# Fitting a minibinder to a DUF4268 domain-containing protein

A tryptophan on a helix was the landmark of this site on the target, a DUF4268 domain-containing protein. The site also offered a loop tyrosine, many lysines and a few acidic side chains. All structures and binding outcomes described here were computed, and none was measured.

Target sequence: MFSKAEAQQMKKEFWTSFAEAYPRKWMLYDTKIKDVTFKFYIDNKKAQVMLEIEPKDDEKRKIYFEKIESLKSILHEEFLPEAIFEKDYYLETGKAVSRIWVELIGISLYNMASWAMIFRFFSINMDAFERFFYEYEDYIKDLEINT

Starting binder, 83 residues: RFDEEFPLFAGFDEEELLDENWMVAMVLHGFTDEDEFLRQAARYIRENADEYRAQLAAGESVRDVAKDAFRAFFRDRDRRAAQ

The two are predicted to dock like this:
Amino acid sequence: MFSKAEAQQMKKEFWTSFAEAYPRKWMLYDTKIKDVTFKFYIDNKKAQVMLEIEPKDDEKRKIYFEKIESLKSILHEEFLPEAIFEKDYYLETGKAVSRIWVELIGISLYNMASWAMIFRFFSINMDAFERFFYEYEDYIKDLEINT
Amino acid sequence: RFDEEFPLFAGFDEEELLDENWMVAMVLHGFTDEDEFLRQAARYIRENADEYRAQLAAGESVRDVAKDAFRAFFRDRDRRAAQ
């Protein structure tokens, strides 16, 4: 329905509109933990707010994931009730990452009428996820030396 | 064109750079012009090229080194803006 150029332009308009509606500095790549990043995702079916853990060292990756997973009850009860935990998510390259995310379905990047719902989903859930991370940051940063 | 501006990262996919994760970062850093973003990033990377050449020589993948370089560019930009 959209050309490649039209689809790319719509993505730019989407993210520009989001940034204007919610003018806030999100953490994204700037978590102070290398290769632990917050990400937004949108396509024609779903929106996601996620924390992705991708250190080259798989042992380090699993330790970060296990630390966050040990806080799962707190995450679910106080921050993100529907957060999904995946220790071994395989990228198309075969590389394993770890992900924790929430998801909204029934919306689309290509349906501008759904954008306000998507922006609200992004804002509410990323804010909650960042509040969780800030509160438990010292514990998450402290690698296996304390286990 | 991408290869001409980022010769250290031959084979790194421009579409990977422009995916949602990096497009969000670009927009939130105030870039509305992709060409300006790429020009400034390329300048930063050239000015710090010895670091990235050393990583490549140590056997790190082009993809990982490029991601590290673009993250460093955004952090440098944030640091300069805070001053």

At the start, binder helix 1 lay against the target's Trp15, while helix 3 met the target's Tyr29 and nearby charges. Each trial mutated the parent, meaning the best binder up to that point.

## Helix 1 beside the target's tryptophan

Trial 1 put lysine in place of Glu20 and isoleucine in place of Val24, which the model suggested left affinity lower than before. Both original residues had touched target Trp15, and Glu20 had formed a salt bridge with target Lys11. Reversing that charge plausibly caused repulsion, but the variant could not be placed reliably.

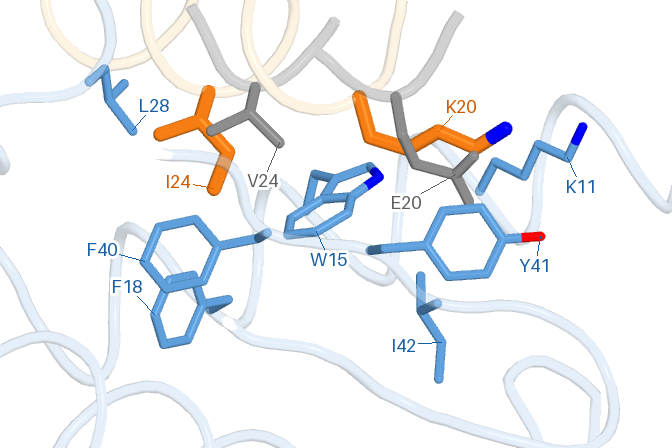
Lysine in place of Glu20 and isoleucine in place of Val24 near target Lys11 and Trp15, with old side chains gray, new ones orange and target residues blue. These views use one predicted model apiece and draw its polar contacts as dashes; the discussion ignores those that don't recur across predictions.

In trial 2, isoleucine in place of Glu20, glycine in place of Ala25 and glutamine in place of Glu34 reduced predicted binding. No dependable structure emerged. Isoleucine could not keep the salt bridge, and flexible glycine may have weakened helix 1.

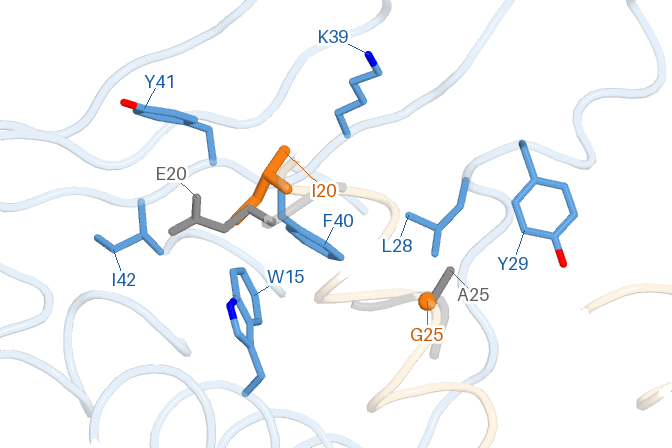
Isoleucine in place of Glu20 and glycine in place of Ala25, with target Trp15, Leu28 and Tyr29.

## The charged edge of helix 3

Trial 3's mutation, glutamate in place of Arg63, was predicted to be roughly neutral for binding. It removed a positive charge near target Lys95, and binder Asp19 gained a salt bridge to target Lys39. Neither apparently mattered much, and the starting design remained the parent.

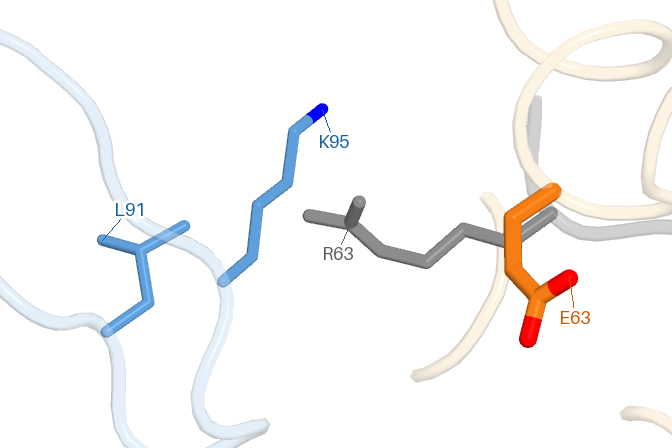
Glutamate in place of Arg63, with target Leu91 and Lys95.

## Between the target's helix and its tyrosine loop

Carrying glutamine in place of Met23, arginine in place of Leu28 and aspartate in place of Glu36, trial 4's modelled complex appeared more stable than the parent's. The leucine had rested on target Ala19, whereas arginine lay along target Lys25, hydrogen-bonded to the target's Trp26 backbone and paired with its Asp30. Binder Gln23 still touched target Trp15, and position 36 made no lasting contact. Arginine's long, polar reach seemed the likeliest contributor, though it was not tested alone. All three mutations were kept.

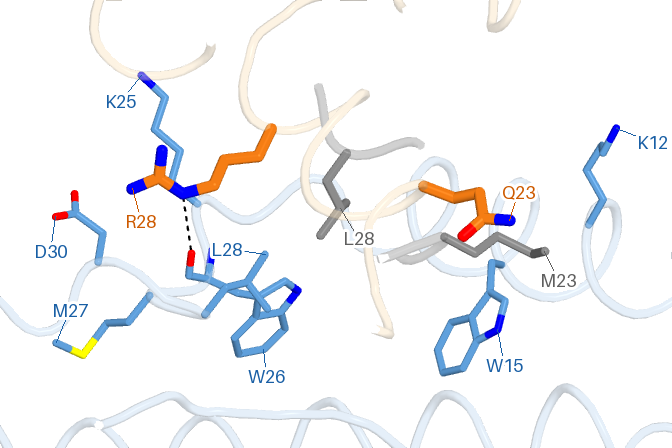
Arginine in place of Leu28 and glutamine in place of Met23, with target Trp15, Trp26 and Asp30.

Judged against this parent, lysine in place of Glu20 and aspartate in place of Arg79 conferred greatly diminished predicted binding in trial 5. Glu20 had only grazed target Lys39 and Tyr41, and Arg79 had no steady partner. The variant's placement was uncertain, but lysine may again have been repelled by the target's lysines.

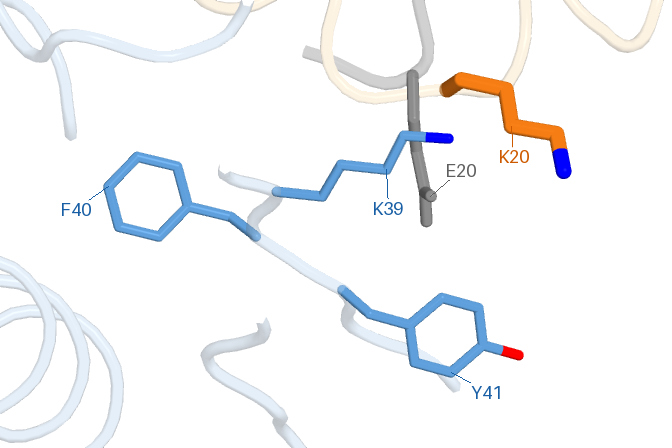
Lysine in place of Glu20, with target Lys39 and Tyr41.

Trial 6's variant, with alanine in place of Val24, glutamine in place of Glu34 and lysine in place of Arg75, fell far below the parent in predicted binding. The model found no convincing arrangement. Val24's packing on target Trp15 and Phe18, Glu34's salt bridge to target Lys12 and Arg75's contact with target Tyr29 could all have suffered.

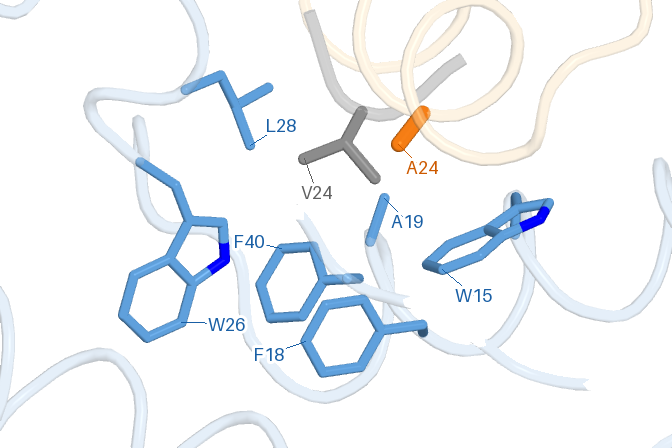
Alanine in place of Val24, with target Trp15 and Phe18.

For trial 7, the model suggested that glutamine in place of Ser61 and tryptophan in place of Arg71 left affinity about where it was. Loop position 61 stayed unengaged, and tryptophan rested on target Tyr29 as arginine had. New packing by binder Gln23 and Val27 may have offset polar bonds lost by Arg28. Neither mutation was kept.

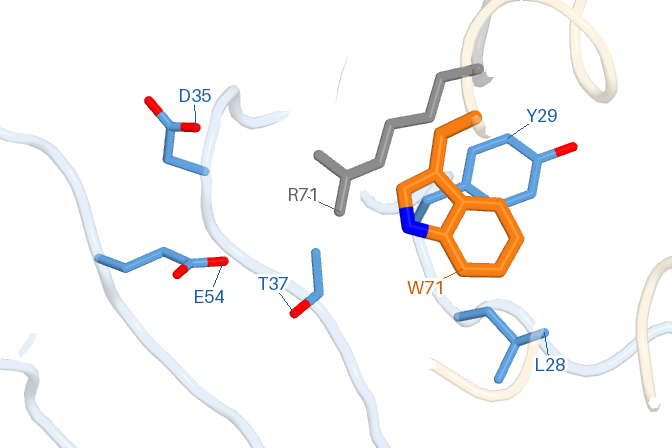
Tryptophan in place of Arg71, with target Tyr29, Asp35 and Glu54.

In trial 8, leucine in place of Glu14 and glutamine in place of Met26 boosted predicted binding. Neither helix 1 position had held the target before, and Leu14 still did not. Gln26, whose amide can both donate and accept hydrogen bonds, bonded to the target's Thr16 and Lys12 backbone while touching its Trp15. The binder also shifted, letting Gln23 bond to the backbone of target Phe40, so the gain may have been distributed. Both mutations were carried forward.

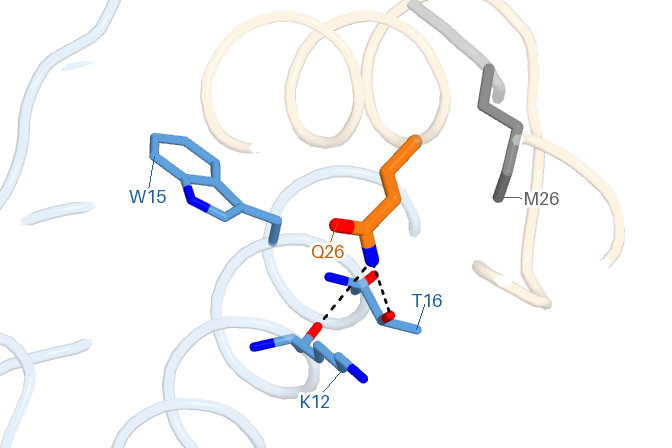
Glutamine in place of Met26, with target Lys12, Trp15 and Thr16.

Trial 9's pair, histidine in place of Glu20 and isoleucine in place of Val24, helped predicted binding and entered the parent. Histidine packed against target Lys39, replacing a salt bridge. Isoleucine kept valine's contacts with target Leu28 and Tyr29, perhaps filling the space better. In trial 1, the same isoleucine had come with a different partner mutation and different surroundings.

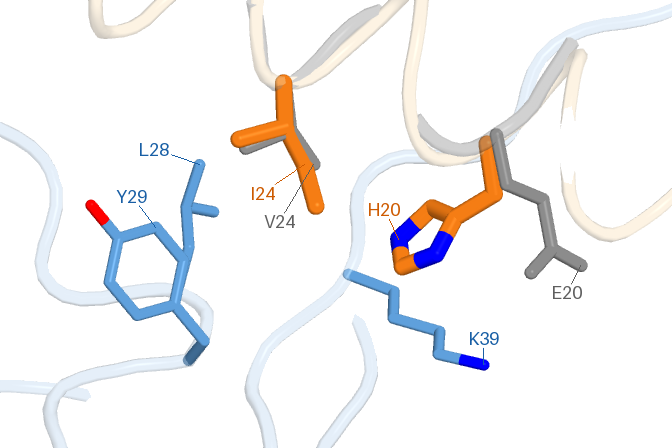
Isoleucine in place of Val24 and histidine in place of Glu20, with target Leu28, Tyr29 and Lys39.

## Around the target's acidic residues

With serine in place of His20 and leucine in place of Asp78, trial 10's modelled complex appeared less stable than the parent's. The small serine lost touch with target Lys39. On helix 3, leucine traded a hydrogen bond to target Tyr29 for packing, and binder Arg28 lost its bonds to that tyrosine and the target's Met27 backbone. These losses apparently outweighed removing a negative charge beside target Asp30.

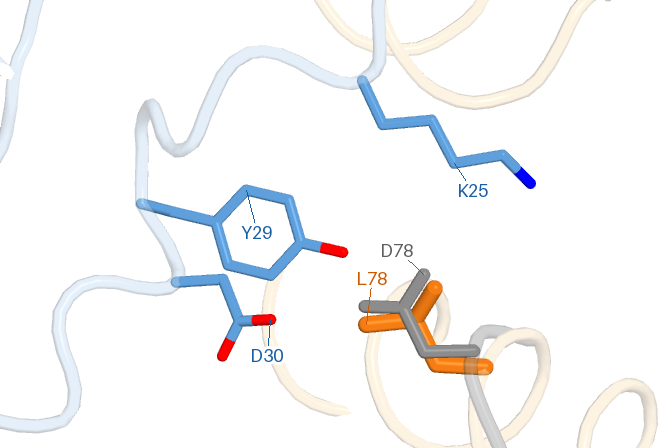
Leucine in place of Asp78, with target Lys25, Tyr29 and Asp30.

Relative to the parent, aspartate in place of Glu34 and tyrosine in place of Lys67 conferred diminished computed binding in trial 11. On helix 2, Asp34 gained a salt bridge to target Lys12. However, Lys67 had bridged target Asp35 and Glu54, while tyrosine only hydrogen-bonded to the latter, and binder Asp68 lost its pairing with target Lys34. This acidic patch probably preferred a positive partner.

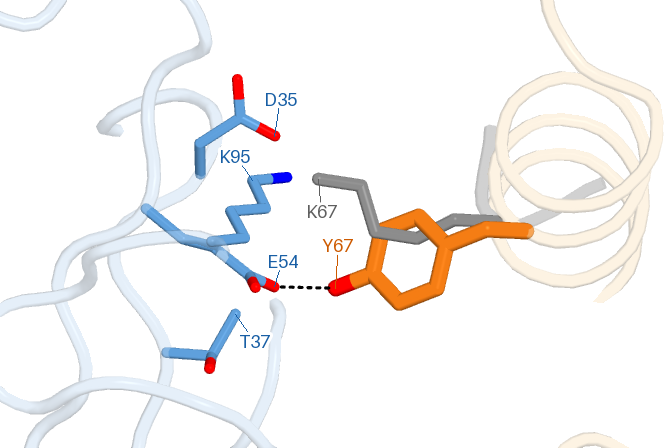
Tyrosine in place of Lys67, with target Asp35 and Glu54.

Trial 12's variant, with tyrosine in place of each of Asp19, Arg28 and Arg71, was predicted to underperform the parent by a wide margin. Its contacts could not be trusted, but neutral rings could not have reproduced the salt bridges from Asp19 to target Lys11 or from Arg28 to target Asp30.

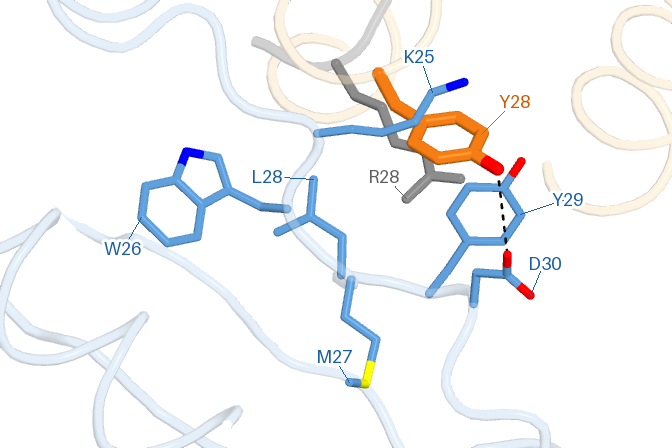
Tyrosine in place of Arg28, with the target loop from Lys25 to Asp30.

## The faces flanking target Trp15 and Tyr29

The model suggested that trial 13's arginine in place of Gln26 and asparagine in place of Phe74 left affinity far lower. Arginine made new contacts but gave up the hydrogen bond to target Thr16, and binder Val27 came away from target Trp15 and Phe18. The longer side chain may have displaced helix 1, while asparagine offered target Tyr29 less surface than a ring.

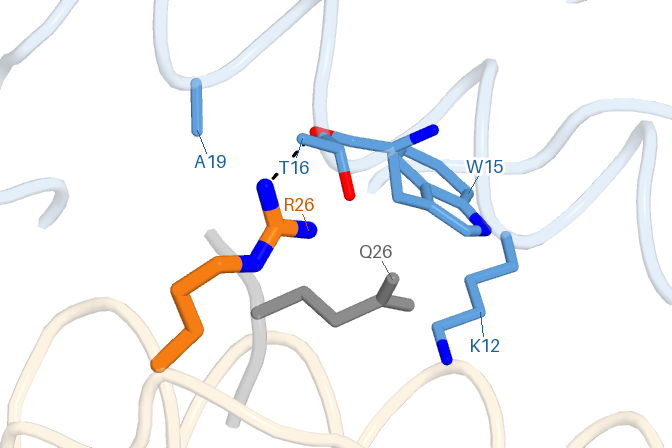
Arginine in place of Gln26, with target Trp15, Thr16 and Ala19.

In trial 14, leucine in place of His29 and tyrosine in place of Arg71 reduced predicted binding. Position 71 still touched target Tyr29, but leucine could not keep histidine's hydrogen bond to it, and binder Arg28 lost its own. New bonds from the helix 3 backbone to that tyrosine apparently did not compensate.

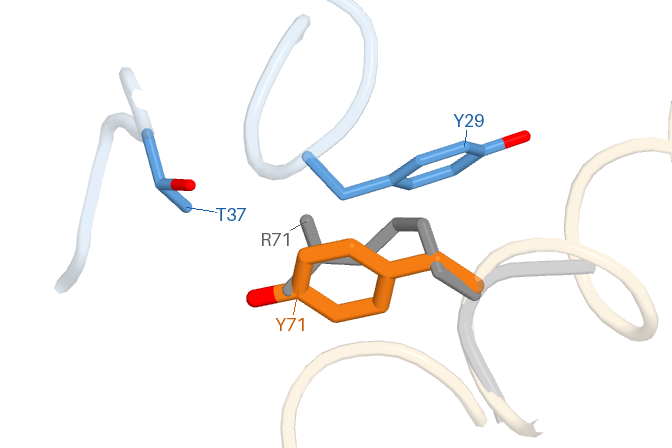
Tyrosine in place of Arg71, with target Tyr29 and Thr37.

Trial 15's mutation, phenylalanine in place of Trp22, helped predicted binding and was kept. On helix 1, tryptophan had merely brushed target Lys12. The smaller ring packed against it, perhaps fitting the lysine's hydrocarbon stem better, and binder Arg28 added packing against target Asp30. Here the gain belonged to a single mutation.

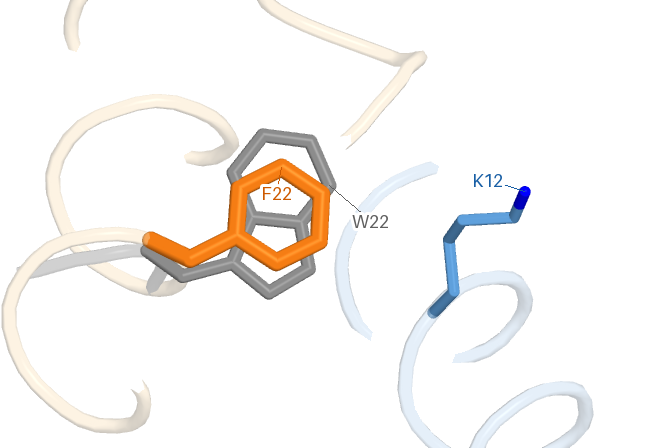
Phenylalanine in place of Trp22, with target Lys12.

Carrying lysine in place of both Arg28 and Asp64, trial 16's modelled complex appeared much less stable than the parent's. Binder Lys28 still bonded to the target's Trp26 backbone but lost the polar links to its Met27, Tyr29 and Asp30, suggesting that charge alone could not replace arginine's branched tip. Binder Lys64 also sat near target Lys34, so repulsion may have contributed.

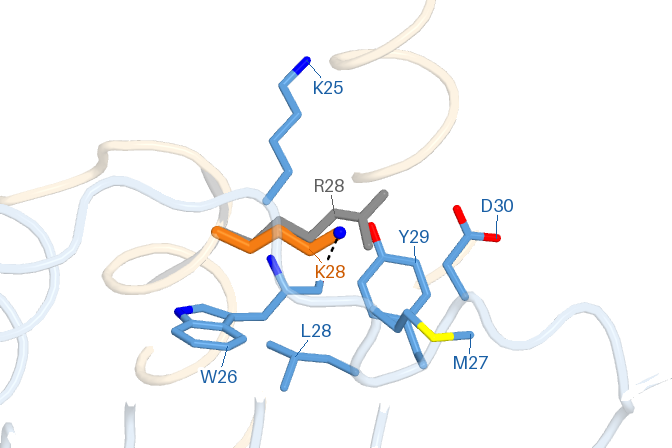
Lysine in place of Arg28, with target Trp26, Met27, Tyr29 and Asp30.

Judged against the parent, phenylalanine in place of Gln23, glutamine in place of Thr32 and aspartate in place of Arg63 conferred sharply diminished predicted binding in trial 17. No reliable binding mode was found. Phenylalanine could not have kept Gln23's hydrogen bond to the backbone of target Phe40, which offered one possible explanation.

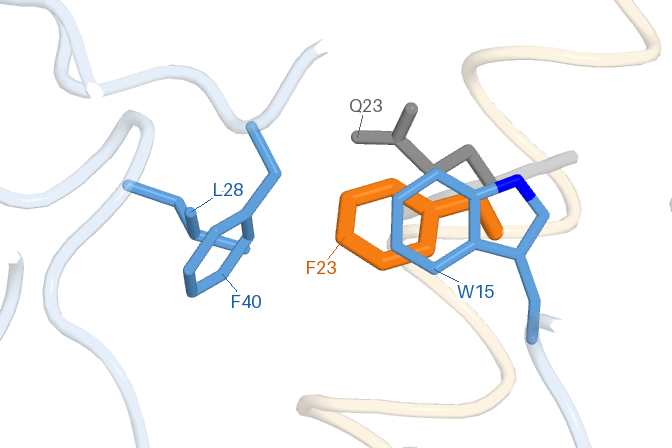
Phenylalanine in place of Gln23, with target Trp15, Leu28 and Phe40.

## The whole interface

The best design came from trial 15 and combined the mutations of trials 4, 8, 9 and 15. It was predicted to bind far better than the start, with a confidently modelled interface.

Final binder: RFDEEFPLFAGFDLEELLDHNFQIAQVRHGFTDEDDFLRQAARYIRENADEYRAQLAAGESVRDVAKDAFRAFFRDRDRRAAQ

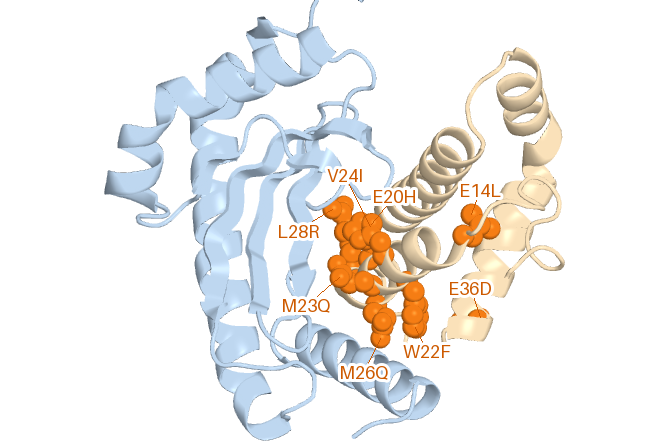
The final complex, with the target pale blue, the binder pale orange and side chains that differ from the start as orange spheres.

On binder helix 1, the predictions favored glutamines at 23 and 26, which covered target Trp15 while making hydrogen bonds, alongside phenylalanine at 22, histidine at 20 and branched hydrophobic residues at 24 and 27. For the target's tyrosine loop, they favored arginine at binder position 28, hydrogen-bonding residues at 29 and 78, and a ring at 74. Binder Lys67 suited the acidic patch. Most of these preferences were inferred from combined mutations.

The predictions argued against lysine at binder positions 20 and 64, shrinking 24, enlarging either glutamine, or replacing Arg28. Overall, they favored close packing around the target's Trp15 and Tyr29, secured by hydrogen bonds to its backbone and nearby side chains.